An exposed β-strand poses a double chemical problem: a partner must satisfy its backbone hydrogen bonds while accommodating the side chains on either face. On the DUF4825 domain-containing protein from Eubacteriales, these included a bulky tryptophan beside a charged arginine.

Target sequence: MRKIYVMAVLAVMMILSSSGCNTQQMPPEKPQDFAFILKYGIGAHNELNTIEGTFTKDLILAGTTTIPLELSNDELNKIYNEMCKINITLYPEEYKPDNDSVVQRWVTPCETYELWITYNGKQQQIVWIDSSLSEKTEAKNLRNLINLITSTIESKEEVKKLPDPKGGYL

Starting 67-residue minibinder: QLLPNFSERFGGKVRVRYEYRINDKPFEGYVDLDPEDLDEFLEDLLDFVFPLHPPNSRLRIEVEEIN

Here is the predicted structure of the unmutated complex.
Amino acid sequence: MRKIYVMAVLAVMMILSSSGCNTQQMPPEKPQDFAFILKYGIGAHNELNTIEGTFTKDLILAGTTTIPLELSNDELNKIYNEMCKINITLYPEEYKPDNDSVVQRWVTPCETYELWITYNGKQQQIVWIDSSLSEKTEAKNLRNLINLITSTIESKEEVKKLPDPKGGYL
Amino acid sequence: QLLPNFSERFGGKVRVRYEYRINDKPFEGYVDLDPEDLDEFLEDLLDFVFPLHPPNSRLRIEVEEIN
Repeated sequence: MRKIYVMAVLAVMMILSSSGCNTQQMPPEKPQDFAFILKYGIGAHNELNTIEGTFTKDLILAGTTTIPLELSNDELNKIYNEMCKINITLYPEEYKPDNDSVVQRWVTPCETYELWITYNGKQQQIVWIDSSLSEKTEAKNLRNLINLITSTIESKEEVKKLPDPKGGYL
Repeated sequence: QLLPNFSERFGGKVRVRYEYRINDKPFEGYVDLDPEDLDEFLEDLLDFVFPLHPPNSRLRIEVEEIN
């Protein structure tokens, strides 16, 4: 029993240390194939797709609207650097930071995030329903990255011209 | 948003602390429940808090096993 637990812990530690240093880490300079898709908002209905160069805005009762939207290279560099800074590769596909907490918190409505990333031939997906409003450092860091992306989207004149949502949550 | 399935997470009695806001007015309380009653309680509480769907409605739940 304890020998099995020790082997499992050592295997996890070795996977993180042996494979992560050179092949799993993001390169310090943004590779040519860097791209991402971010879904966000209540129900993750807003979408920035940097592969297709589109932004979809959730209008709630009025449905959705999609426009062409491109980020500049400087904006993509800033986002890539933030992903490196927070060690985005360490986030699991289903991110549940408070799943093992003694007190289980649930808040509604809440933000839902889905982030899909490609870089240097690798792919990663992170799905996070932020219903616990986690105060863990890793959750705050991921929220800060998402805020960088969404504030960049909201700075665009073509986004500012889109209709306000109808019937909204607060 | 979909209601979480909290009954699968707990094996013993739970304390459900709740806080809700209707038009920015706060209300709070707690109840001690067996875990099999938890999902129905949360659904009833959701239906109570959001029947008018006012723009400032919010529900916060904290659930913890009690000895």

Every structure and effect on binding described here was computed rather than measured.

Initially, Leu59, Ile61 and Val63 in the binder's third strand made backbone hydrogen bonds with target Thr108, Trp106 and Gln104, respectively. Binder Leu3, Pro4, Phe6, Leu46 and Ile61 gathered around the tryptophan, while Glu62 formed a salt bridge with target Arg105.

The N56K substitution greatly reduced predicted affinity relative to the starting design. Binder Asn56 lay in a loop without lasting target contact, so no lost interaction explained why the lysine variant could not be placed reliably. The start remained the working design.

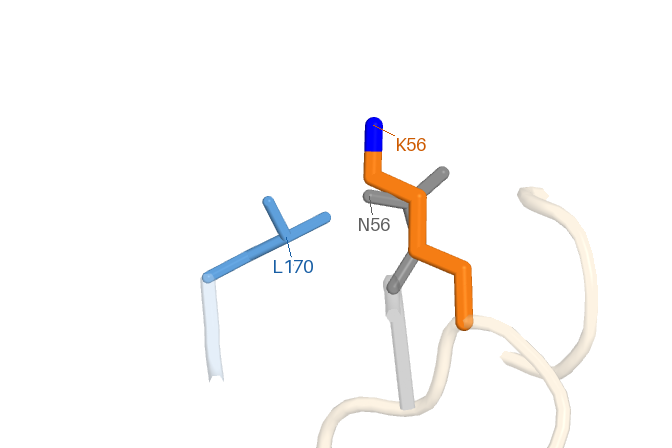
N56K is shown near target Leu170, with the old side chain gray, the new one orange and the target blue. These views use one predicted model apiece and draw its polar contacts as dashes; the description keeps to bonds found in a majority of the models.

The computed verdict on S57V+L59Y+I61Y was sharply reduced binding. Binder Ser57 had grazed target Pro109 from a loop, while Leu59 and Ile61 had rested against Thr108 and Trp106. No convincing complex emerged. The tyrosines may have crowded the paired strands, although their effect could not be separated from the loop change.

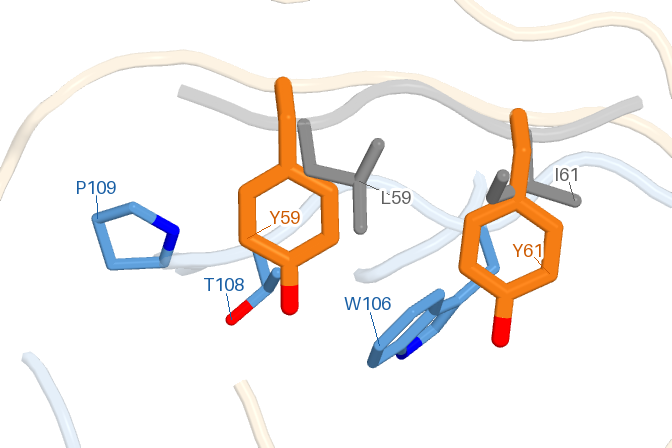
I61Y and L59Y are overlaid on the earlier pose beside target Trp106, Thr108 and Pro109.

Bearing F50R+I61V, the binder was predicted to bind more strongly. In its helix, Phe50 had leaned on target Thr108, whereas Arg50 lay against Leu170, which binder His53 now also reached. The smaller Val61 preserved both the backbone bond and the packing with Trp106. Arginine's hydrocarbon stem can suit a leucine neighbor, but either substitution might have supplied the gain. Both entered the working design.

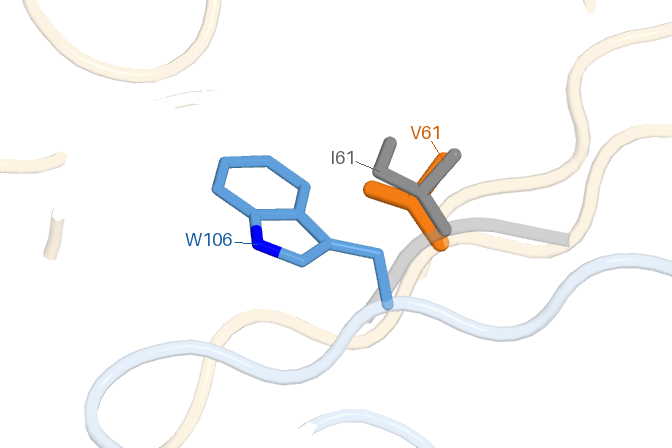
I61V is shown beside target Trp106.

The L46F+L59E+R60A variant's modelled binding fell far short of the working design's. Binder Leu46 had contacted target Trp106 from the helix, Leu59 had met Thr108, and Arg60 had lain against Arg105 and Val107. The variant had no dependable pose. Any relief of repulsion between the arginines was perhaps outweighed by disturbed packing or a partly buried glutamate.

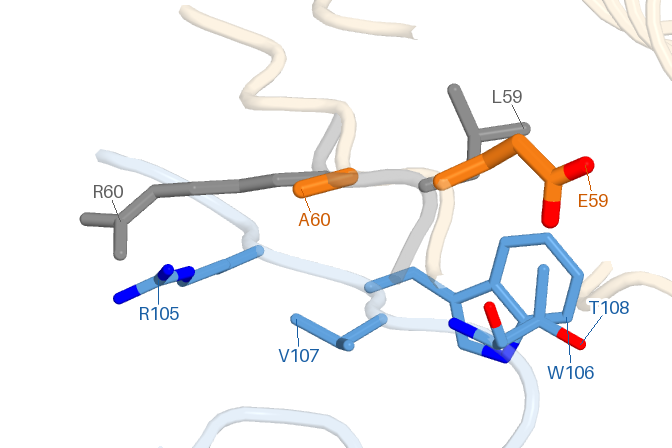
L59E and R60A appear with target Arg105, Trp106, Val107 and Thr108.

The E19V variant's predicted affinity rose above that of the working design. Neither side chain at this position in the binder's first strand made sustained target contact. Valine favors β-structure and may have steadied the fold, but the contacts offered no explanation. The substitution was carried forward.

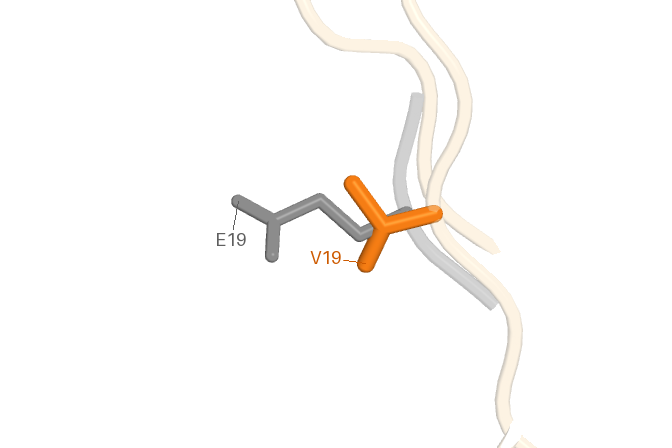
E19V is shown with no target residue close enough to draw.

P51K in the binder was expected to lower affinity. Neither proline nor lysine at this helix position engaged the target consistently, leaving the cause unclear. Pro51 stayed.

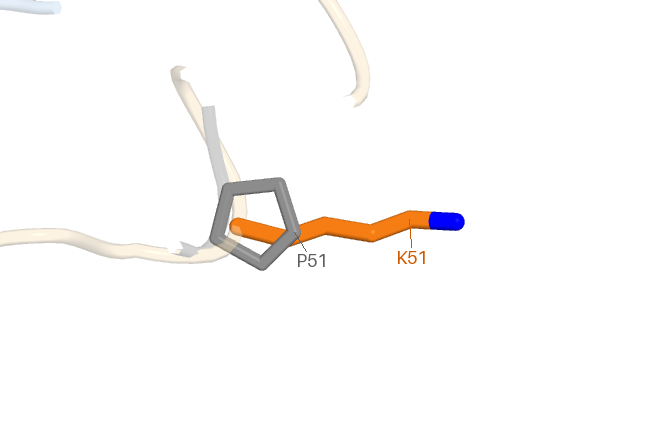
P51K appears with no target residue within drawing range.

The L3F+E62G+E64A substitutions greatly reduced predicted affinity. Binder Leu3 had touched target Trp106, both glutamates had rested on Val103, and Glu62 had paired with Arg105. The variant could not be positioned with confidence. Losing the salt bridge, loosening the strand with glycine and crowding the tryptophan were all plausible causes.

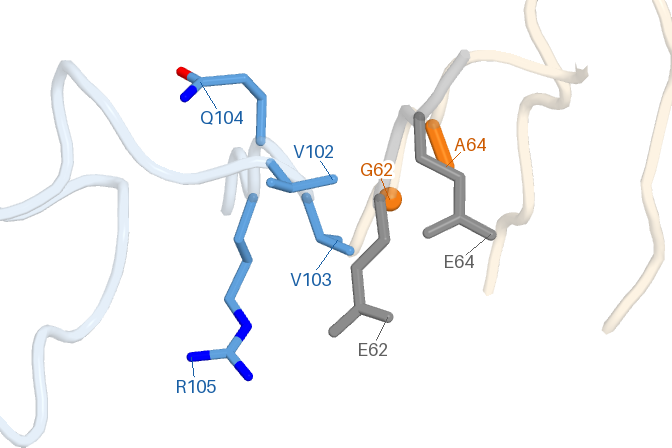
E62G and E64A are overlaid on the earlier pose near target Val102, Val103, Gln104 and Arg105.

For F6A, the computed verdict was reduced binding. The ring of binder Phe6 had reached from its loop to target Gln104 and Trp106. Alanine held neither contact, and binder Pro4 also lost its hold on Trp106, suggesting that the ring both covered the target and organized its own loop.

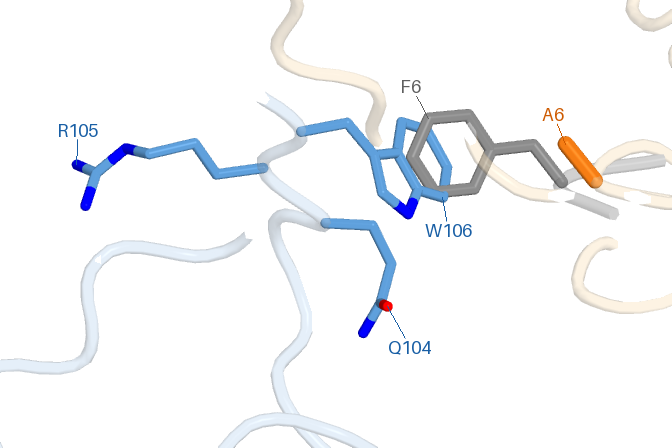
F6A is shown with target Gln104, Arg105 and Trp106.

Bearing Q1H+L2F, the binder was predicted to bind less strongly. At its N-terminus, Gln1 had lain against target Thr108 and Pro109, whereas histidine found no lasting contact. Phe2 merely brushed Trp106, as leucine had, so the added ring apparently offered little compensation.

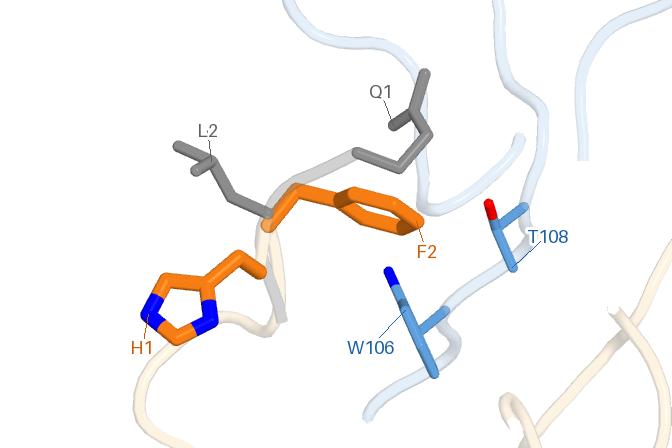
Q1H and L2F appear near target Trp106 and Thr108, with the old binder overlaid on the new pose.

The V63Q variant's modelled binding underperformed the working design by a wide margin. Binder Val63 had shared a backbone hydrogen bond with target Gln104, and no reliable pose remained. Glutamine has the same backbone groups, so the loss may have reflected valine's greater tendency to hold a strand extended.

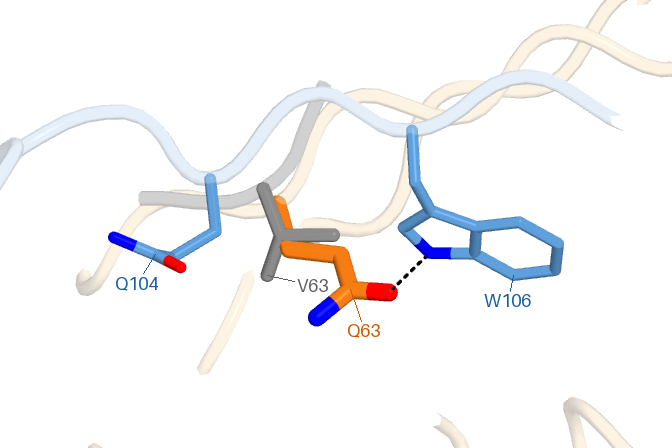
V63Q is shown beside target Gln104 and Trp106.

The P4L+R9L+V61T variant's predicted affinity sank far below that of the working design. Binder Pro4 and Val61 had pressed against target Trp106, while the loop residue Arg9 had hydrogen-bonded to Asn99 and Gln104. Placement became uncertain. Leucine cannot make arginine's side-chain hydrogen bonds, and threonine would bring a hydroxyl into nonpolar packing, but no single cause was isolated.

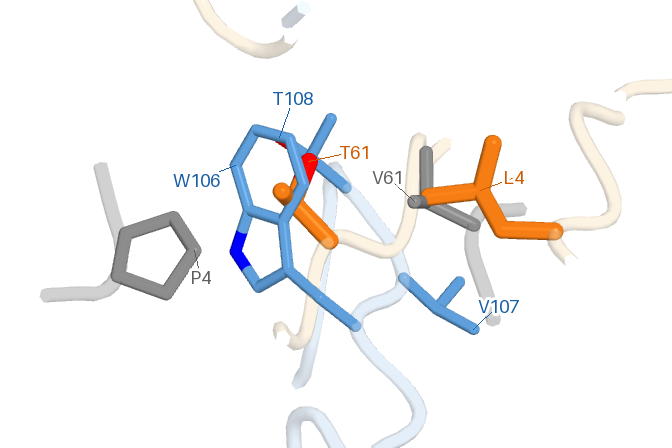
V61T and P4L are overlaid on the earlier pose with target Trp106, Val107 and Thr108.

F10A+L59V in the binder was expected to lower affinity substantially. Its loop residue Phe10 had covered target Gln104, and Leu59 had met Thr108. Shortening both may have left gaps along the interface, and no trustworthy arrangement was found.

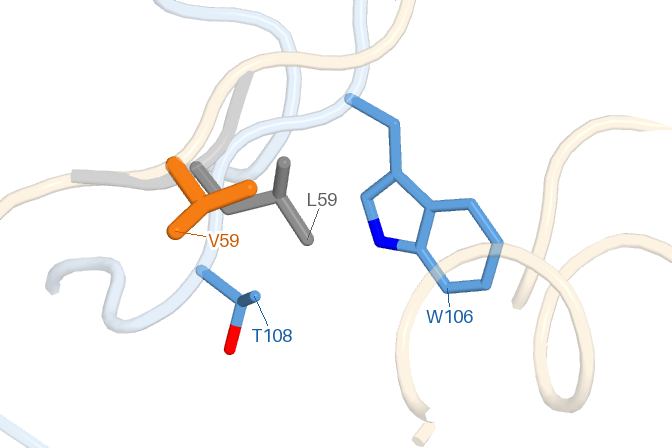
L59V appears beside target Trp106 and Thr108.

The Q1I+F6Q+E62Q substitutions sharply reduced predicted affinity. Binder Gln1 had contacted target Thr108 and Pro109, Phe6 had covered Gln104 and Trp106, and Glu62 had met Val103 and Arg105. The complex was no longer well defined, possibly because glutamine could replace neither an aromatic face nor a negative charge.

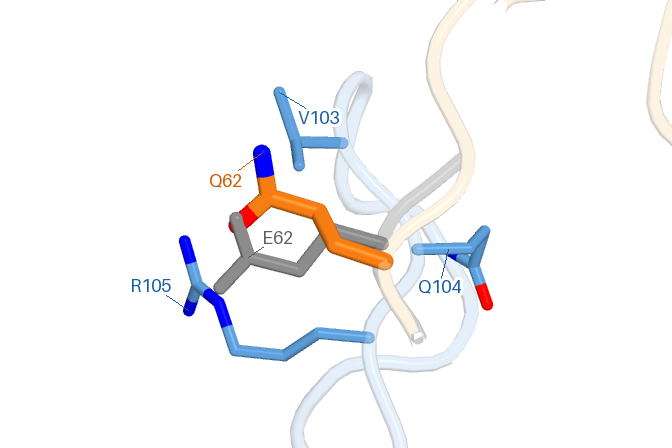
E62Q is shown with target Val103, Gln104 and Arg105.

The computed verdict on L3P+R9Y+K25Q was improved binding. Binder Pro3 kept leucine's contact with target Trp106 and may have stiffened the loop. Tyr9 gave up arginine's hydrogen bonds to Gln104 and the Asn99 backbone, but still bonded to Asn99 and lay against both residues. Tyrosine can suit such amides by offering a flat ring and a hydroxyl. Position 25, in the binder's second strand, remained uninvolved. The contributions were not separated, and all three joined the working design.

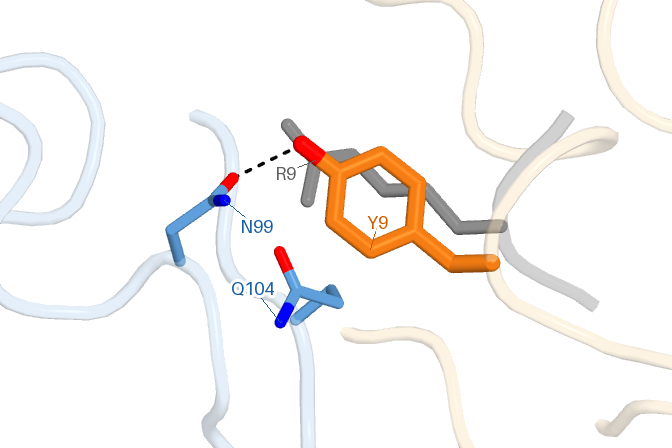
R9Y is shown with target Asn99 and Gln104.

Bearing G11S+F27I+P55A, the binder was predicted to bind much less strongly. Its loop residue Pro55 had skimmed target Gly168 and Tyr169, which alanine did not, while binder Phe6 gained contact with Arg105. Loop position 11 and strand position 27 had no regular target contact before or after. These modest changes hardly explained the loss, which may have arisen within the binder's fold.

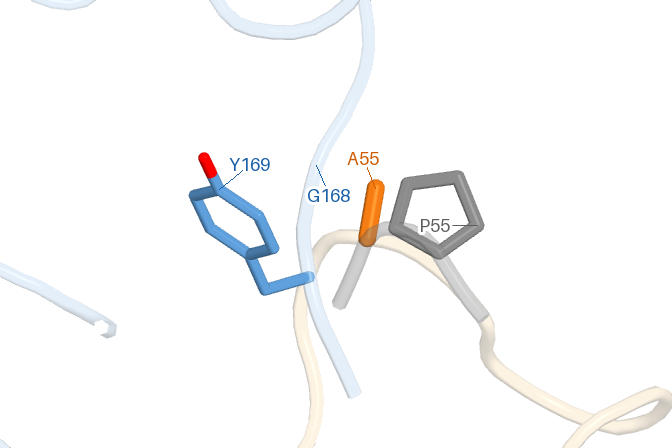
P55A appears near target Gly168 and Tyr169.

The F6A+P54D+S57G variant's modelled binding underperformed the working design. Ala6 still met target Trp106 but no longer Gln104. In the binder's later loop, position 54 remained uninvolved, and Gly57 lost serine's light touch on Thr108. Binder Pro4 and Val61 stopped packing against Trp106 as Tyr9 and Val63 began to, and Leu2 reached Thr108. The new contacts apparently did not repay the losses.

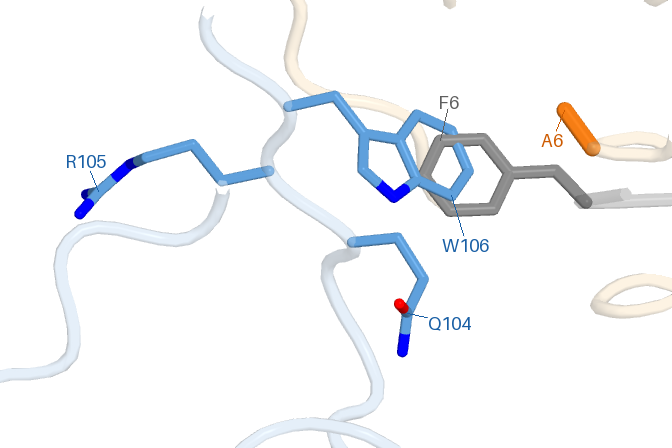
F6A is pictured beside target Gln104, Arg105 and Trp106.

The N5T+P26I variant's predicted affinity dropped far below that of the working design. Neither binder position, in the N-terminal loop and second strand respectively, contacted the target persistently before or after. The contacts left this unexplained, though altered backbone preferences were a possibility.

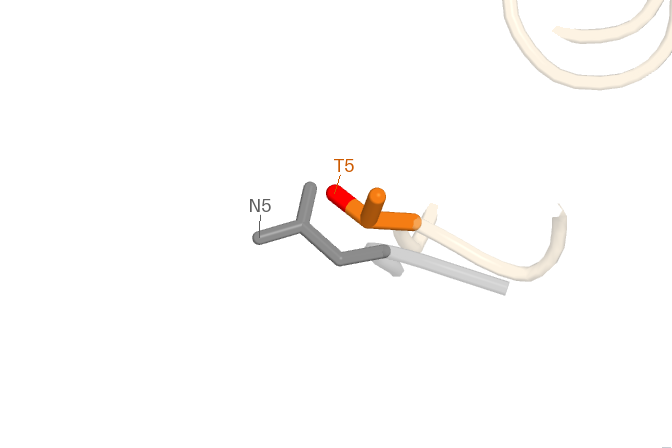
N5T is shown with no target residue near enough to include.

F6A alone, now in the binder carrying Pro3 and Tyr9, was expected to lower affinity greatly. Alanine lost the ring's contacts with target Gln104 and Trp106, and the binder shifted. Its Pro4 and Val61 no longer packed against Trp106, and Tyr9 lost its hydrogen bond to Asn99, again suggesting that Phe6 supported neighboring interactions.

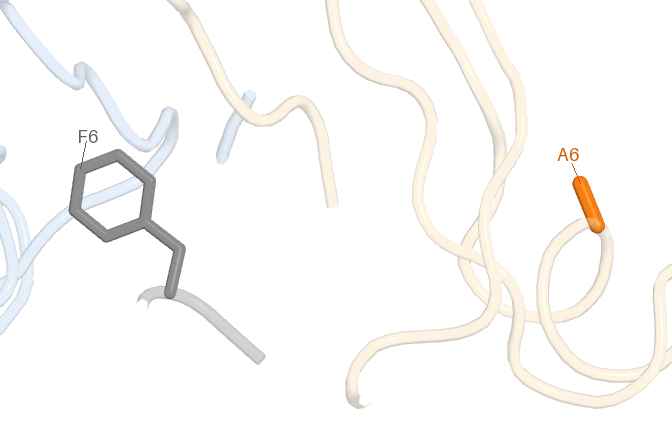
F6A is shown with the old binder overlaid on the new pose and no target residue close enough to draw.

The best design combined L3P+R9Y+E19V+K25Q+F50R+I61V. It had a confidently modelled interface and was predicted to bind far better than the start.

Final sequence: QLPPNFSEYFGGKVRVRYVYRINDQPFEGYVDLDPEDLDEFLEDLLDFVRPLHPPNSRLRVEVEEIN

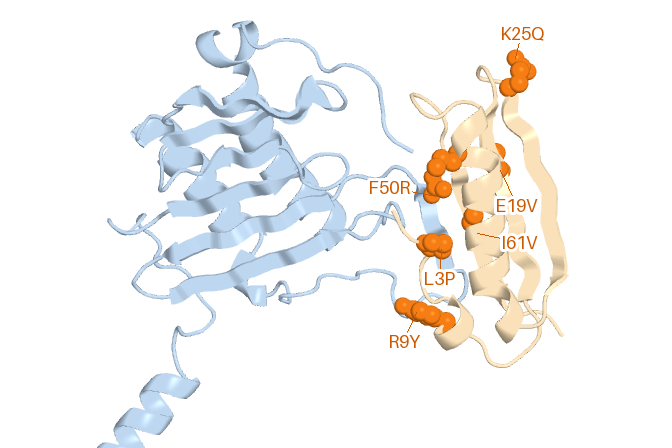
The final complex shows the target in pale blue and the binder in pale orange, with changed side chains as orange spheres.

The predictions favored a binder strand paired with target Gln104, Trp106 and Thr108 through aliphatic residues: leucine at 59 and valine at 61 and 63. Around Trp106 they favored a nonpolar enclosure of binder Pro3, Pro4, Phe6, Leu46, Leu59 and Val61. Single substitutions gave the most direct support for keeping Phe6 and Val63.

Evidence from combined changes supported binder Tyr9 and Phe10 against the target's amides, an acidic Glu62 opposite Arg105, and Arg50 against Leu170. The predictions disfavored removing the ring at position 6, as well as variants that put aromatic or polar side chains at the strand's pairing positions. Residues away from the target mattered too: Val19 was favored, whereas lysine at 51 or 56 was best avoided.